# A nanobody against an MbtH-like protein

A tryptophan, its broad indole ring carried on a loop, is the landmark of the site examined here on an MbtH-like domain-containing protein from Streptomyces. The binder is a 116-residue nanobody. All structures and binding outcomes are computer predictions, with nothing measured.

Target sequence: MKCSARLTNSFAGEWELYVVTDGTSLDWPEHSFERTAPVPTLQERADALALLGYSVADEVAWEWQEIPSGVMDRVELLASVNVQPMGGAA

Starting nanobody: EVQLVESGGGQVETGGSLRLSCQASGSGDYEYRMAWFRQRPGKEREFVATIGVRHGYLTYGSSVKGRFTISRDNAKSTVYLQMNSLKPEDTAVYYCYAVIQINFSWGQGTQVTVSS

The predicted pose of the binder on its target:
Amino acid sequence: MKCSARLTNSFAGEWELYVVTDGTSLDWPEHSFERTAPVPTLQERADALALLGYSVADEVAWEWQEIPSGVMDRVELLASVNVQPMGGAA
Amino acid sequence: EVQLVESGGGQVETGGSLRLSCQASGSGDYEYRMAWFRQRPGKEREFVATIGVRHGYLTYGSSVKGRFTISRDNAKSTVYLQMNSLKPEDTAVYYCYAVIQINFSWGQGTQVTVSS
Repeated sequence: MKCSARLTNSFAGEWELYVVTDGTSLDWPEHSFERTAPVPTLQERADALALLGYSVADEVAWEWQEIPSGVMDRVELLASVNVQPMGGAA
Repeated sequence: EVQLVESGGGQVETGGSLRLSCQASGSGDYEYRMAWFRQRPGKEREFVATIGVRHGYLTYGSSVKGRFTISRDNAKSTVYLQMNSLKPEDTAVYYCYAVIQINFSWGQGTQVTVSS
């Protein structure tokens, strides 16, 4: 079953990745990169997803959008991609 | 859709304390992360503090670290900002912010005024 992963720096400016699952947000797996720059590379994102038990679905590119947060000292972004559980869970 | 309702603002003397509350309500998903931002007179909106749904993830803006404490009651979908040792420079409209899946939400803001 496919899920969606999100990558964002919209709070304290640090990069965080999480996976939106069927449960509540209390259950969503998450990973902090503990840095404001540089943006996590594709390999770093893939490694973080693997630690959470997920892989990027097919060869889909990450989709980026700017968050209109009103913060002026940085660009706040949200990226998304479809992911799937590793190991073929139904 | 998630609605955020702030409360607890008001006027207080320098050195005083206030506690702000932000309750989330809406049609389904719980927010991933909630935060406080503020907009001081004549300034741009700035980050104050954030708390995630998981235990122990907290970050504070440098100007409030050590004086403000963010906390969360997941059963009530409510985030609190305990503001101690308030200064006139903390006078601002305080906004609650939440990210829910691919969306985000802002509250209408609550005024905090710290008098000399």

Numbering runs sequentially along each chain, without an antibody scheme, and residues belong to the binder unless marked as the target's. Each candidate is compared with the parent, the best design so far. The starting design cannot be placed reliably on the target.

## The three CDR loops

Problem: What follows from Glu31 to Ile and Ala35 to Pro in CDR1, Arg54 to Met in CDR2, and Ile102 to Val in CDR3?

Solution: The candidate ranks worse and is dropped. Like its parent, it lacks a dependable pose, so contacts offer no explanation.

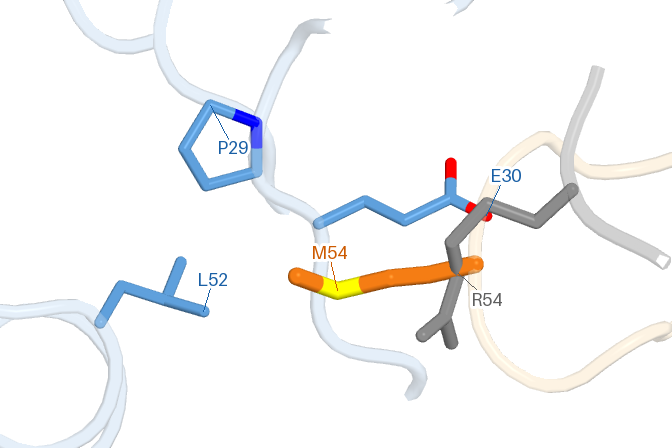
Arg54 to Met with target Pro29, Glu30 and Leu52; close-ups show old side chains in gray, new ones in orange and target residues in blue. Throughout, dashed lines are the polar contacts of just the one model drawn; only those that persist from model to model count as bonds in the text.

Problem: How do Glu31 to Tyr, Arg33 to Asp and Ala35 to Gly in CDR1 fare with Thr59 to Met in CDR2?

Solution: The result is a poorer predicted binder. Position 33 reverses its charge, but with placement still uncertain, no edit can be singled out.

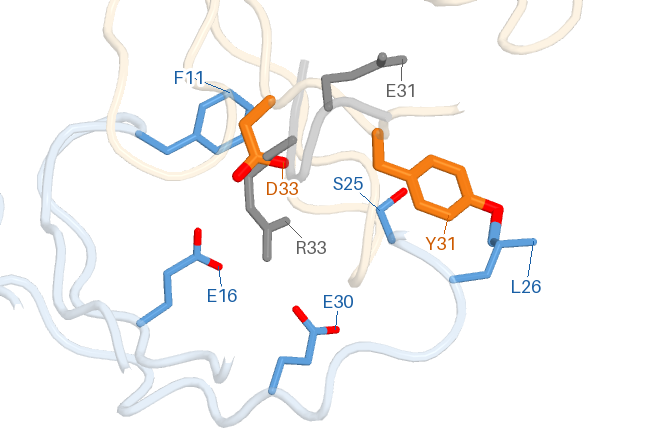
Glu31 to Tyr and Arg33 to Asp, with target Phe11, Glu16, Ser25, Leu26 and Glu30.

Problem: What does Phe104 to Tyr do in CDR3?

Solution: It is predicted to be neutral and is not kept. Adding a hydroxyl to the ring leaves the pose unresolved.

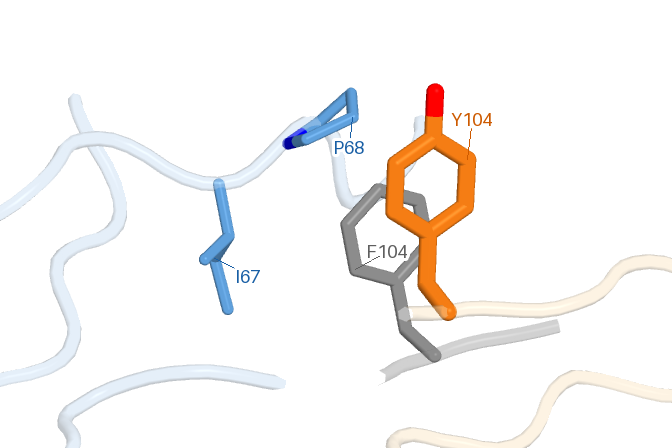
Phe104 to Tyr, with target Ile67 and Pro68.

Problem: What about Tyr30 to Trp and Arg33 to Pro in CDR1, with Val99 to Asn and Ile102 to Leu in CDR3?

Solution: This set ranks worse. Proline restricts the backbone and asparagine replaces a nonpolar side chain, but there are no trustworthy contacts to link either to the outcome.

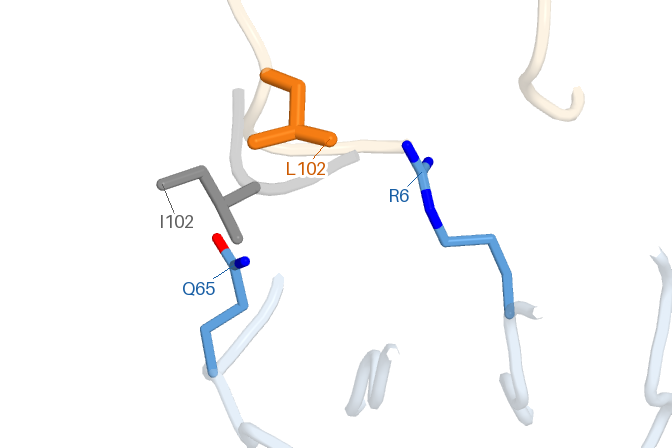
Ile102 to Leu, with target Arg6 and Gln65, the old binder laid onto the new pose.

Problem: What comes of Tyr30 to Arg and Glu31 to Ile in CDR1, Arg54 to Lys in CDR2, and Val99 to Leu in CDR3?

Solution: The candidate is a better predicted binder and becomes the parent. A defined pose emerges, with Arg30 lying against target Trp28 and hydrogen bonding to the backbone of target Thr21 and Gly23. Ile31 makes a backbone hydrogen bond to target Ser25. Lys54 rests on target Leu26 and bonds to the target's backbone at Trp28, while Leu99 meets target Phe11.

Long, positive side chains plausibly suit this loop because their stems cover nonpolar surface while their tips reach carbonyls. Credit belongs to the edits as a group.

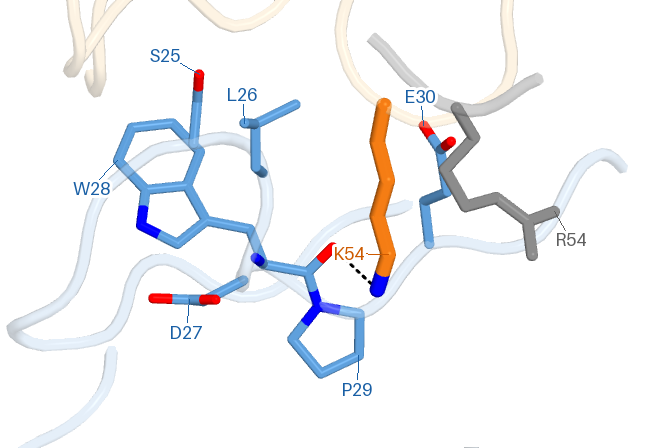
Arg54 to Lys, with the target stretch from Ser25 to Glu30.

## The target's glutamates and aromatic rings

Problem: How does the design respond to Tyr32 to Glu in CDR1, Tyr57 to Phe in CDR2, and Ile102 to His and Phe104 to Arg in CDR3?

Solution: It ranks far worse, and the parent stays. The pose becomes unreliable again. Tyr32 had hydrogen bonded to target Glu16 and Glu30 and leaned on target Tyr18 and Trp28, so a glutamate here could be repelled. Arg104 also removes a ring from target Ile67 and Pro68, another possible cause.

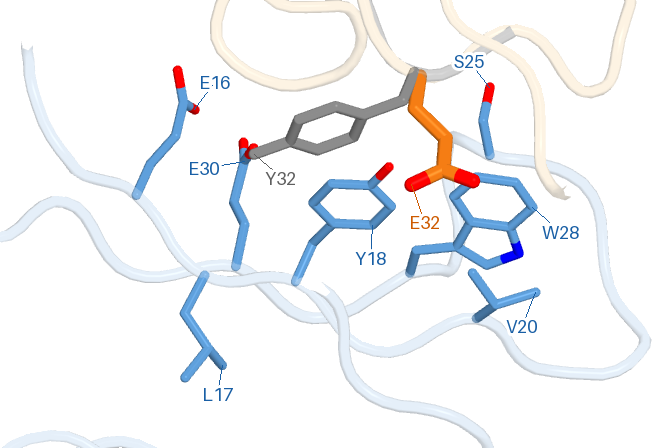
Tyr32 to Glu laid onto the earlier pose, with target residues including Glu16, Tyr18, Trp28 and Glu30.

Problem: What results from Tyr57 to Arg and Leu58 to Ala in CDR2, plus Gln101 to Ala and Phe104 to Tyr in CDR3?

Solution: This is a far better predicted binder, and all four edits carry forward. Where Tyr57 only grazed target Glu16, Arg57 forms salt bridges with target Glu14 and Glu16 and lies against target Phe11. That charge match is an attractive explanation, though it is not tested alone.

Ala58 brushes target Phe11. Position 101 keeps its contact with target Val20 but moves its backbone hydrogen bond from target Tyr18 to Arg6. Tyr104 retains the old ring's partners, and Arg33 gains a hydrogen bond to target Ser10.

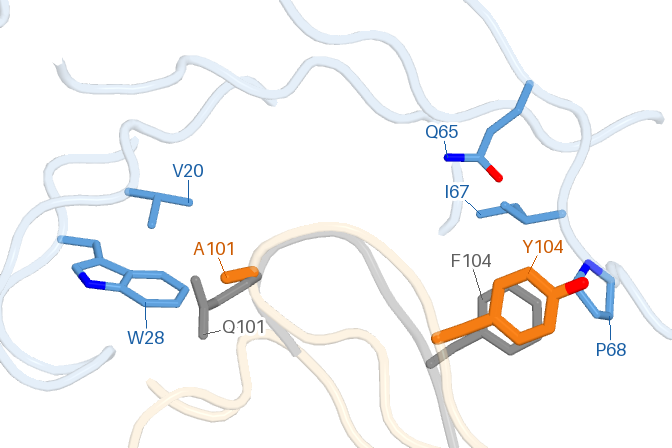
Gln101 to Ala and Phe104 to Tyr, with target Val20, Trp28, Gln65, Ile67 and Pro68.

Problem: What is the effect of Gly52 to Leu in CDR2?

Solution: It is predicted to be strongly deleterious and is discarded. Glycine had no lasting target contact, whereas leucine reaches target Phe11. However, Arg33 switches its salt bridge from target Glu16 to Glu76, and Lys54 leaves target Glu30. The added bulk probably disturbs its neighbours.

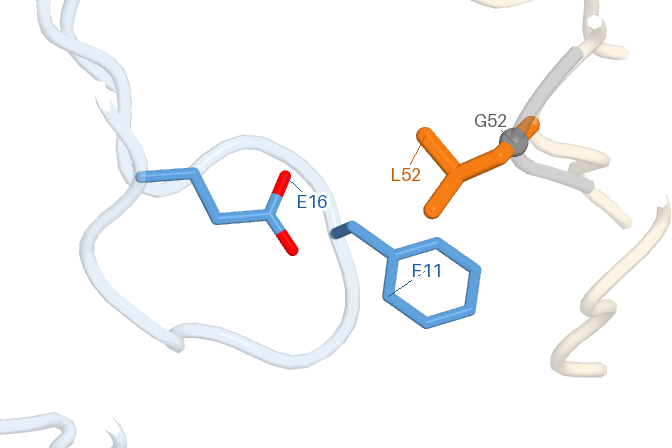
Gly52 to Leu, with target Phe11 and Glu16.

Problem: How does Asp29 to Ser in CDR1 compare?

Solution: It ranks about the same, so Asp29 stays. Both residues touch target Thr24 and make backbone hydrogen bonds with target Ser25, which suggests that the main chain matters more here than the charge.

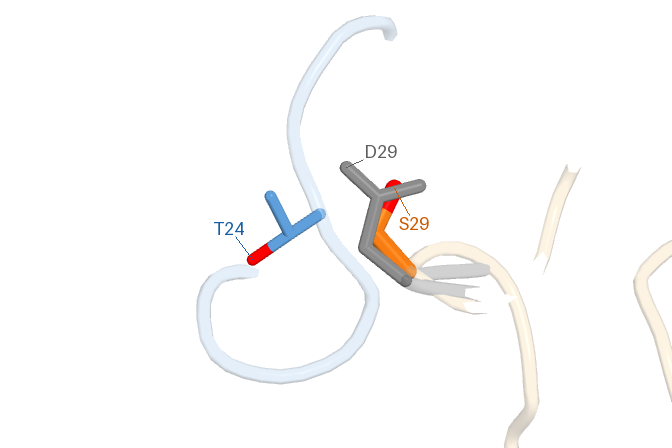
Asp29 to Ser, with target Thr24.

Problem: What happens with Tyr32 to Phe in CDR1 and Leu99 to Met, Ala101 to Pro and Tyr104 to Asp in CDR3?

Solution: The combination is a much poorer predicted binder and is set aside. Phe32 sits among the target's rings but has no hydroxyl for target Glu16, and Arg33 loses its salt bridge to the same residue. Asp104 hardly reaches target Pro68, where tyrosine had covered both it and Ile67. Positions 99 and 101 largely keep their contacts, so the other two edits are likelier causes.

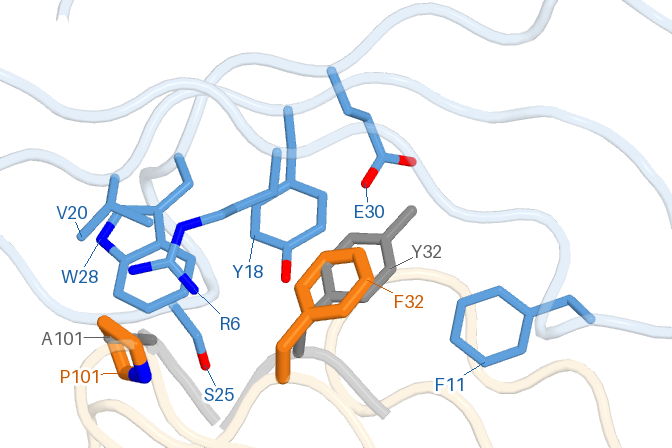
Tyr32 to Phe and Ala101 to Pro, with target residues including Arg6, Phe11, Tyr18, Val20 and Trp28.

## CDR2 and the neighbouring CDR3

Problem: What does His55 to Ser do in CDR2?

Solution: It is predicted to be beneficial and joins the parent. Histidine touched target Phe11 and Glu30 and hydrogen bonded to target Glu16, while serine only skims Glu30. Lost contacts do not explain a gain, though a smaller residue may relieve crowding.

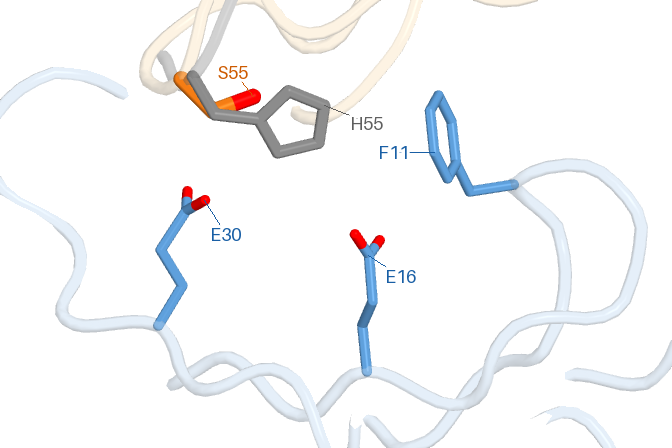
His55 to Ser, with target Phe11, Glu16 and Glu30.

Problem: How do Gly52 to Leu, Arg57 to Ser and Ala58 to Thr in CDR2 fare with Ile102 to Asp in CDR3?

Solution: They rank far worse and are dropped. Ser57 gives up the salt bridges to target Glu14 and Glu16 and the contact with target Phe11. Position 102 loses a backbone hydrogen bond to target Gln65. Leu52, now against target Glu30, was already costly alone, so the cost of removing Arg57 cannot be separated out.

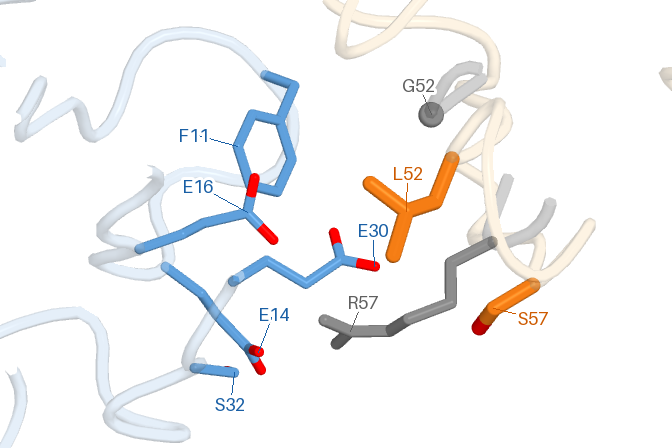
Arg57 to Ser and Gly52 to Leu, with target Phe11, Glu14, Glu16, Glu30 and Ser32.

Problem: What follows from Ile100 to His in CDR3?

Solution: The candidate ranks better and is the new parent. Isoleucine made only slight contact with target Tyr18, as histidine does with target Tyr18 and Arg6. The benefit may come from the loop resettling: Leu99 gains target Leu78, Ala101 trades target Val20 for Trp28, and Asn103 hydrogen bonds to target Gln65.

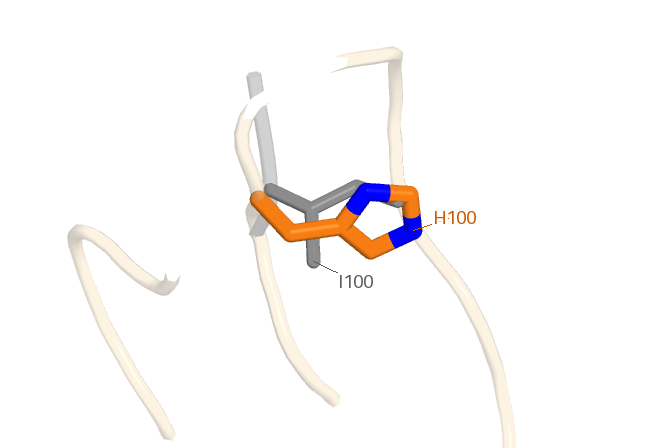
Ile100 to His, with no target residue close enough to be drawn.

## The target's proline loop and adjoining strands

Problem: What about Val53 to Gln and Thr59 to Ile in CDR2, with Leu99 to Tyr and Tyr104 to Ile in CDR3?

Solution: Together they are predicted to be strongly deleterious, and none is kept. Position 53 stays peripheral, and Ile59 extends its reach to target Ala12 and Glu14. Position 99 moves from target Leu78 to Ile67, which position 104 loses. In the framework, Phe37 leaves target Pro68 and Phe47 loses its backbone hydrogen bond with target Gly70. The CDR3 edits may be dislodging this loop.

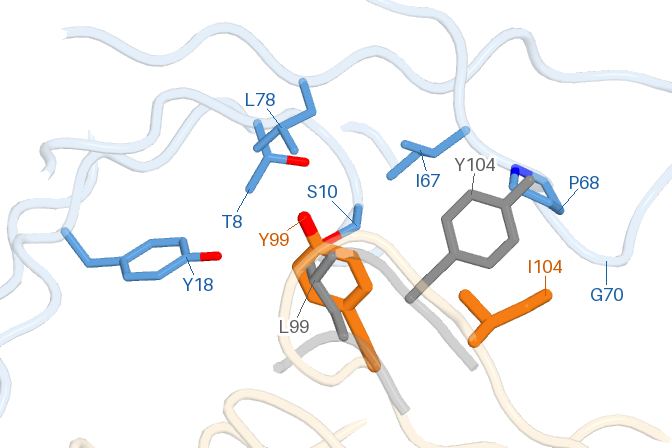
Leu99 to Tyr and Tyr104 to Ile, with target residues including Tyr18, Ile67, Pro68, Gly70 and Leu78.

Problem: What is the effect of Tyr32 to Ser in CDR1?

Solution: It gives a far poorer predicted binder, so tyrosine stays. Serine still touches target Tyr18 and Trp28, and hydrogen bonds to the former, but no longer reaches target Glu16 or Glu30. A hydroxyl apparently needs the ring to fill this space and carry it to Glu16.

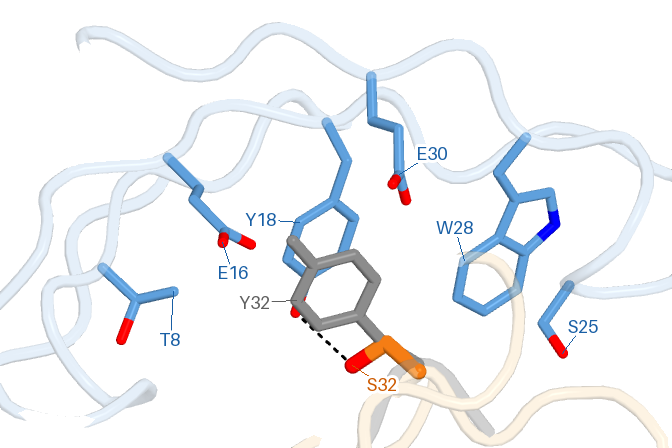
Tyr32 to Ser, with target Thr8, Glu16, Tyr18, Ser25, Trp28 and Glu30.

Problem: How does Tyr97 to Arg in CDR3 fare?

Solution: It ranks far worse and is discarded. Arginine forms a salt bridge with target Glu76 but abandons target Pro68, and Phe37 loses target Pro68 and Gly70. Aromatic rings stack well on proline, and the new charge pair seems a poor substitute.

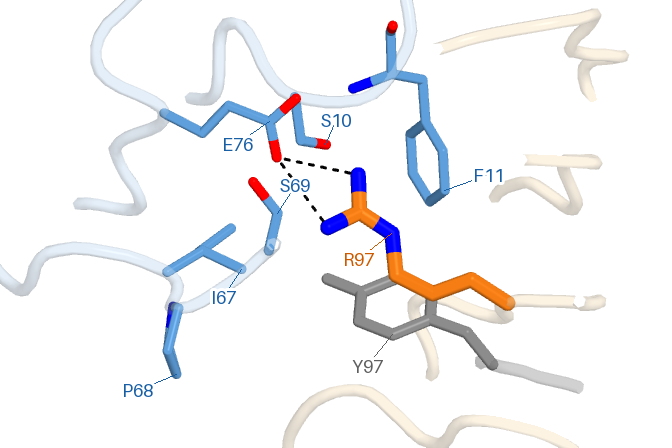
Tyr97 to Arg, with target residues including Ile67, Pro68, Ser69 and Glu76.

Problem: What comes of Tyr32 to Phe in CDR1, Ala58 to Ser in CDR2, and Tyr97 to Gln and Ile102 to Val in CDR3?

Solution: The set is a much poorer predicted binder and is not kept. Phe32 preserves the ring contacts but not the hydrogen bond to target Glu16. Gln97 lets go of target Pro68, and Phe37 and Phe47 lose their contact and backbone bond, respectively, with target Gly70. Ser58 changes little, and Val102 gains a backbone bond to target Arg6. Either lost tyrosine could account for the drop.

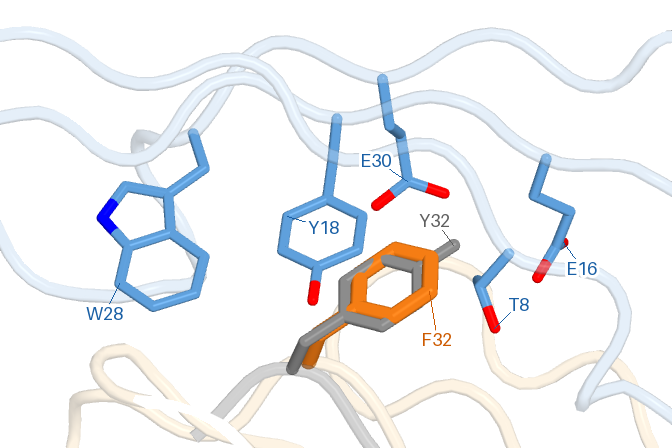
Tyr32 to Phe, with target Thr8, Glu16, Tyr18, Trp28 and Glu30.

Problem: What does Asn103 to His do in CDR3?

Solution: It is predicted to be neutral, and Asn103 remains. Histidine keeps the hydrogen bond to target Gln65, so either polar residue seems to serve, although Leu99 slips from target Leu78.

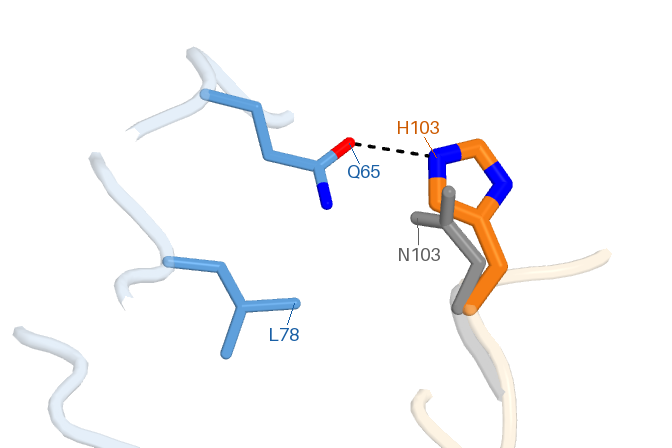
Asn103 to His, with target Gln65 and Leu78.

## The whole interface

The best design is the parent formed by Ile100 to His. It also carries Arg30, Ile31, Lys54, Ser55, Arg57, Ala58, Leu99, Ala101 and Tyr104. It ranks far better than the start, and its interface is predicted with confidence.

Final nanobody: EVQLVESGGGQVETGGSLRLSCQASGSGDRIYRMAWFRQRPGKEREFVATIGVKSGRATYGSSVKGRFTISRDNAKSTVYLQMNSLKPEDTAVYYCYALHAINYSWGQGTQVTVSS

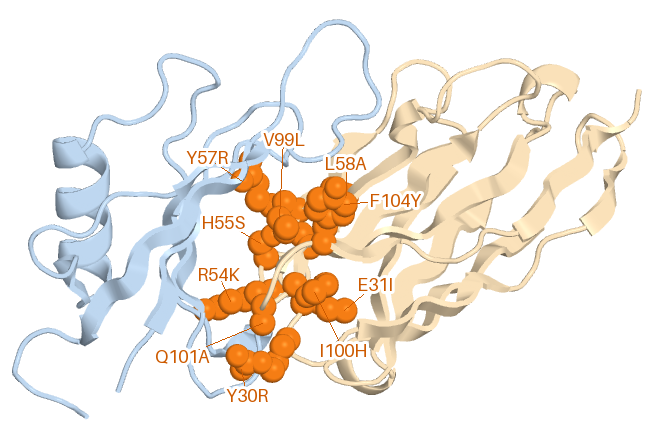
The final complex, with the target pale blue, the binder pale orange and side chains that differ from the start as orange spheres.

The predictions favor positive side chains at binder positions 33 and 57, facing target Glu16 and, for Arg57, Glu14, with both resting on target Phe11. They favor tyrosine at 32, its ring against target Tyr18 and Trp28 and its hydroxyl on Glu16. Arg30 and Lys54 hold the backbone of the target's tryptophan loop, helped by backbone bonds at 29 and 31. Around target Pro68, the preference is for aromatic rings: Phe37, Tyr97, Tyr104 and Trp106.

Small residues are favored at 52 and 55, and histidine over isoleucine at 100, while 29 and 103 tolerate the polar swaps tried. Single edits argue against bulk at 52, shrinking Tyr32, and trading the ring at 97 for a salt bridge. Combined edits suggest, less firmly, keeping Arg57, the hydroxyl at 32 and the ring at 104.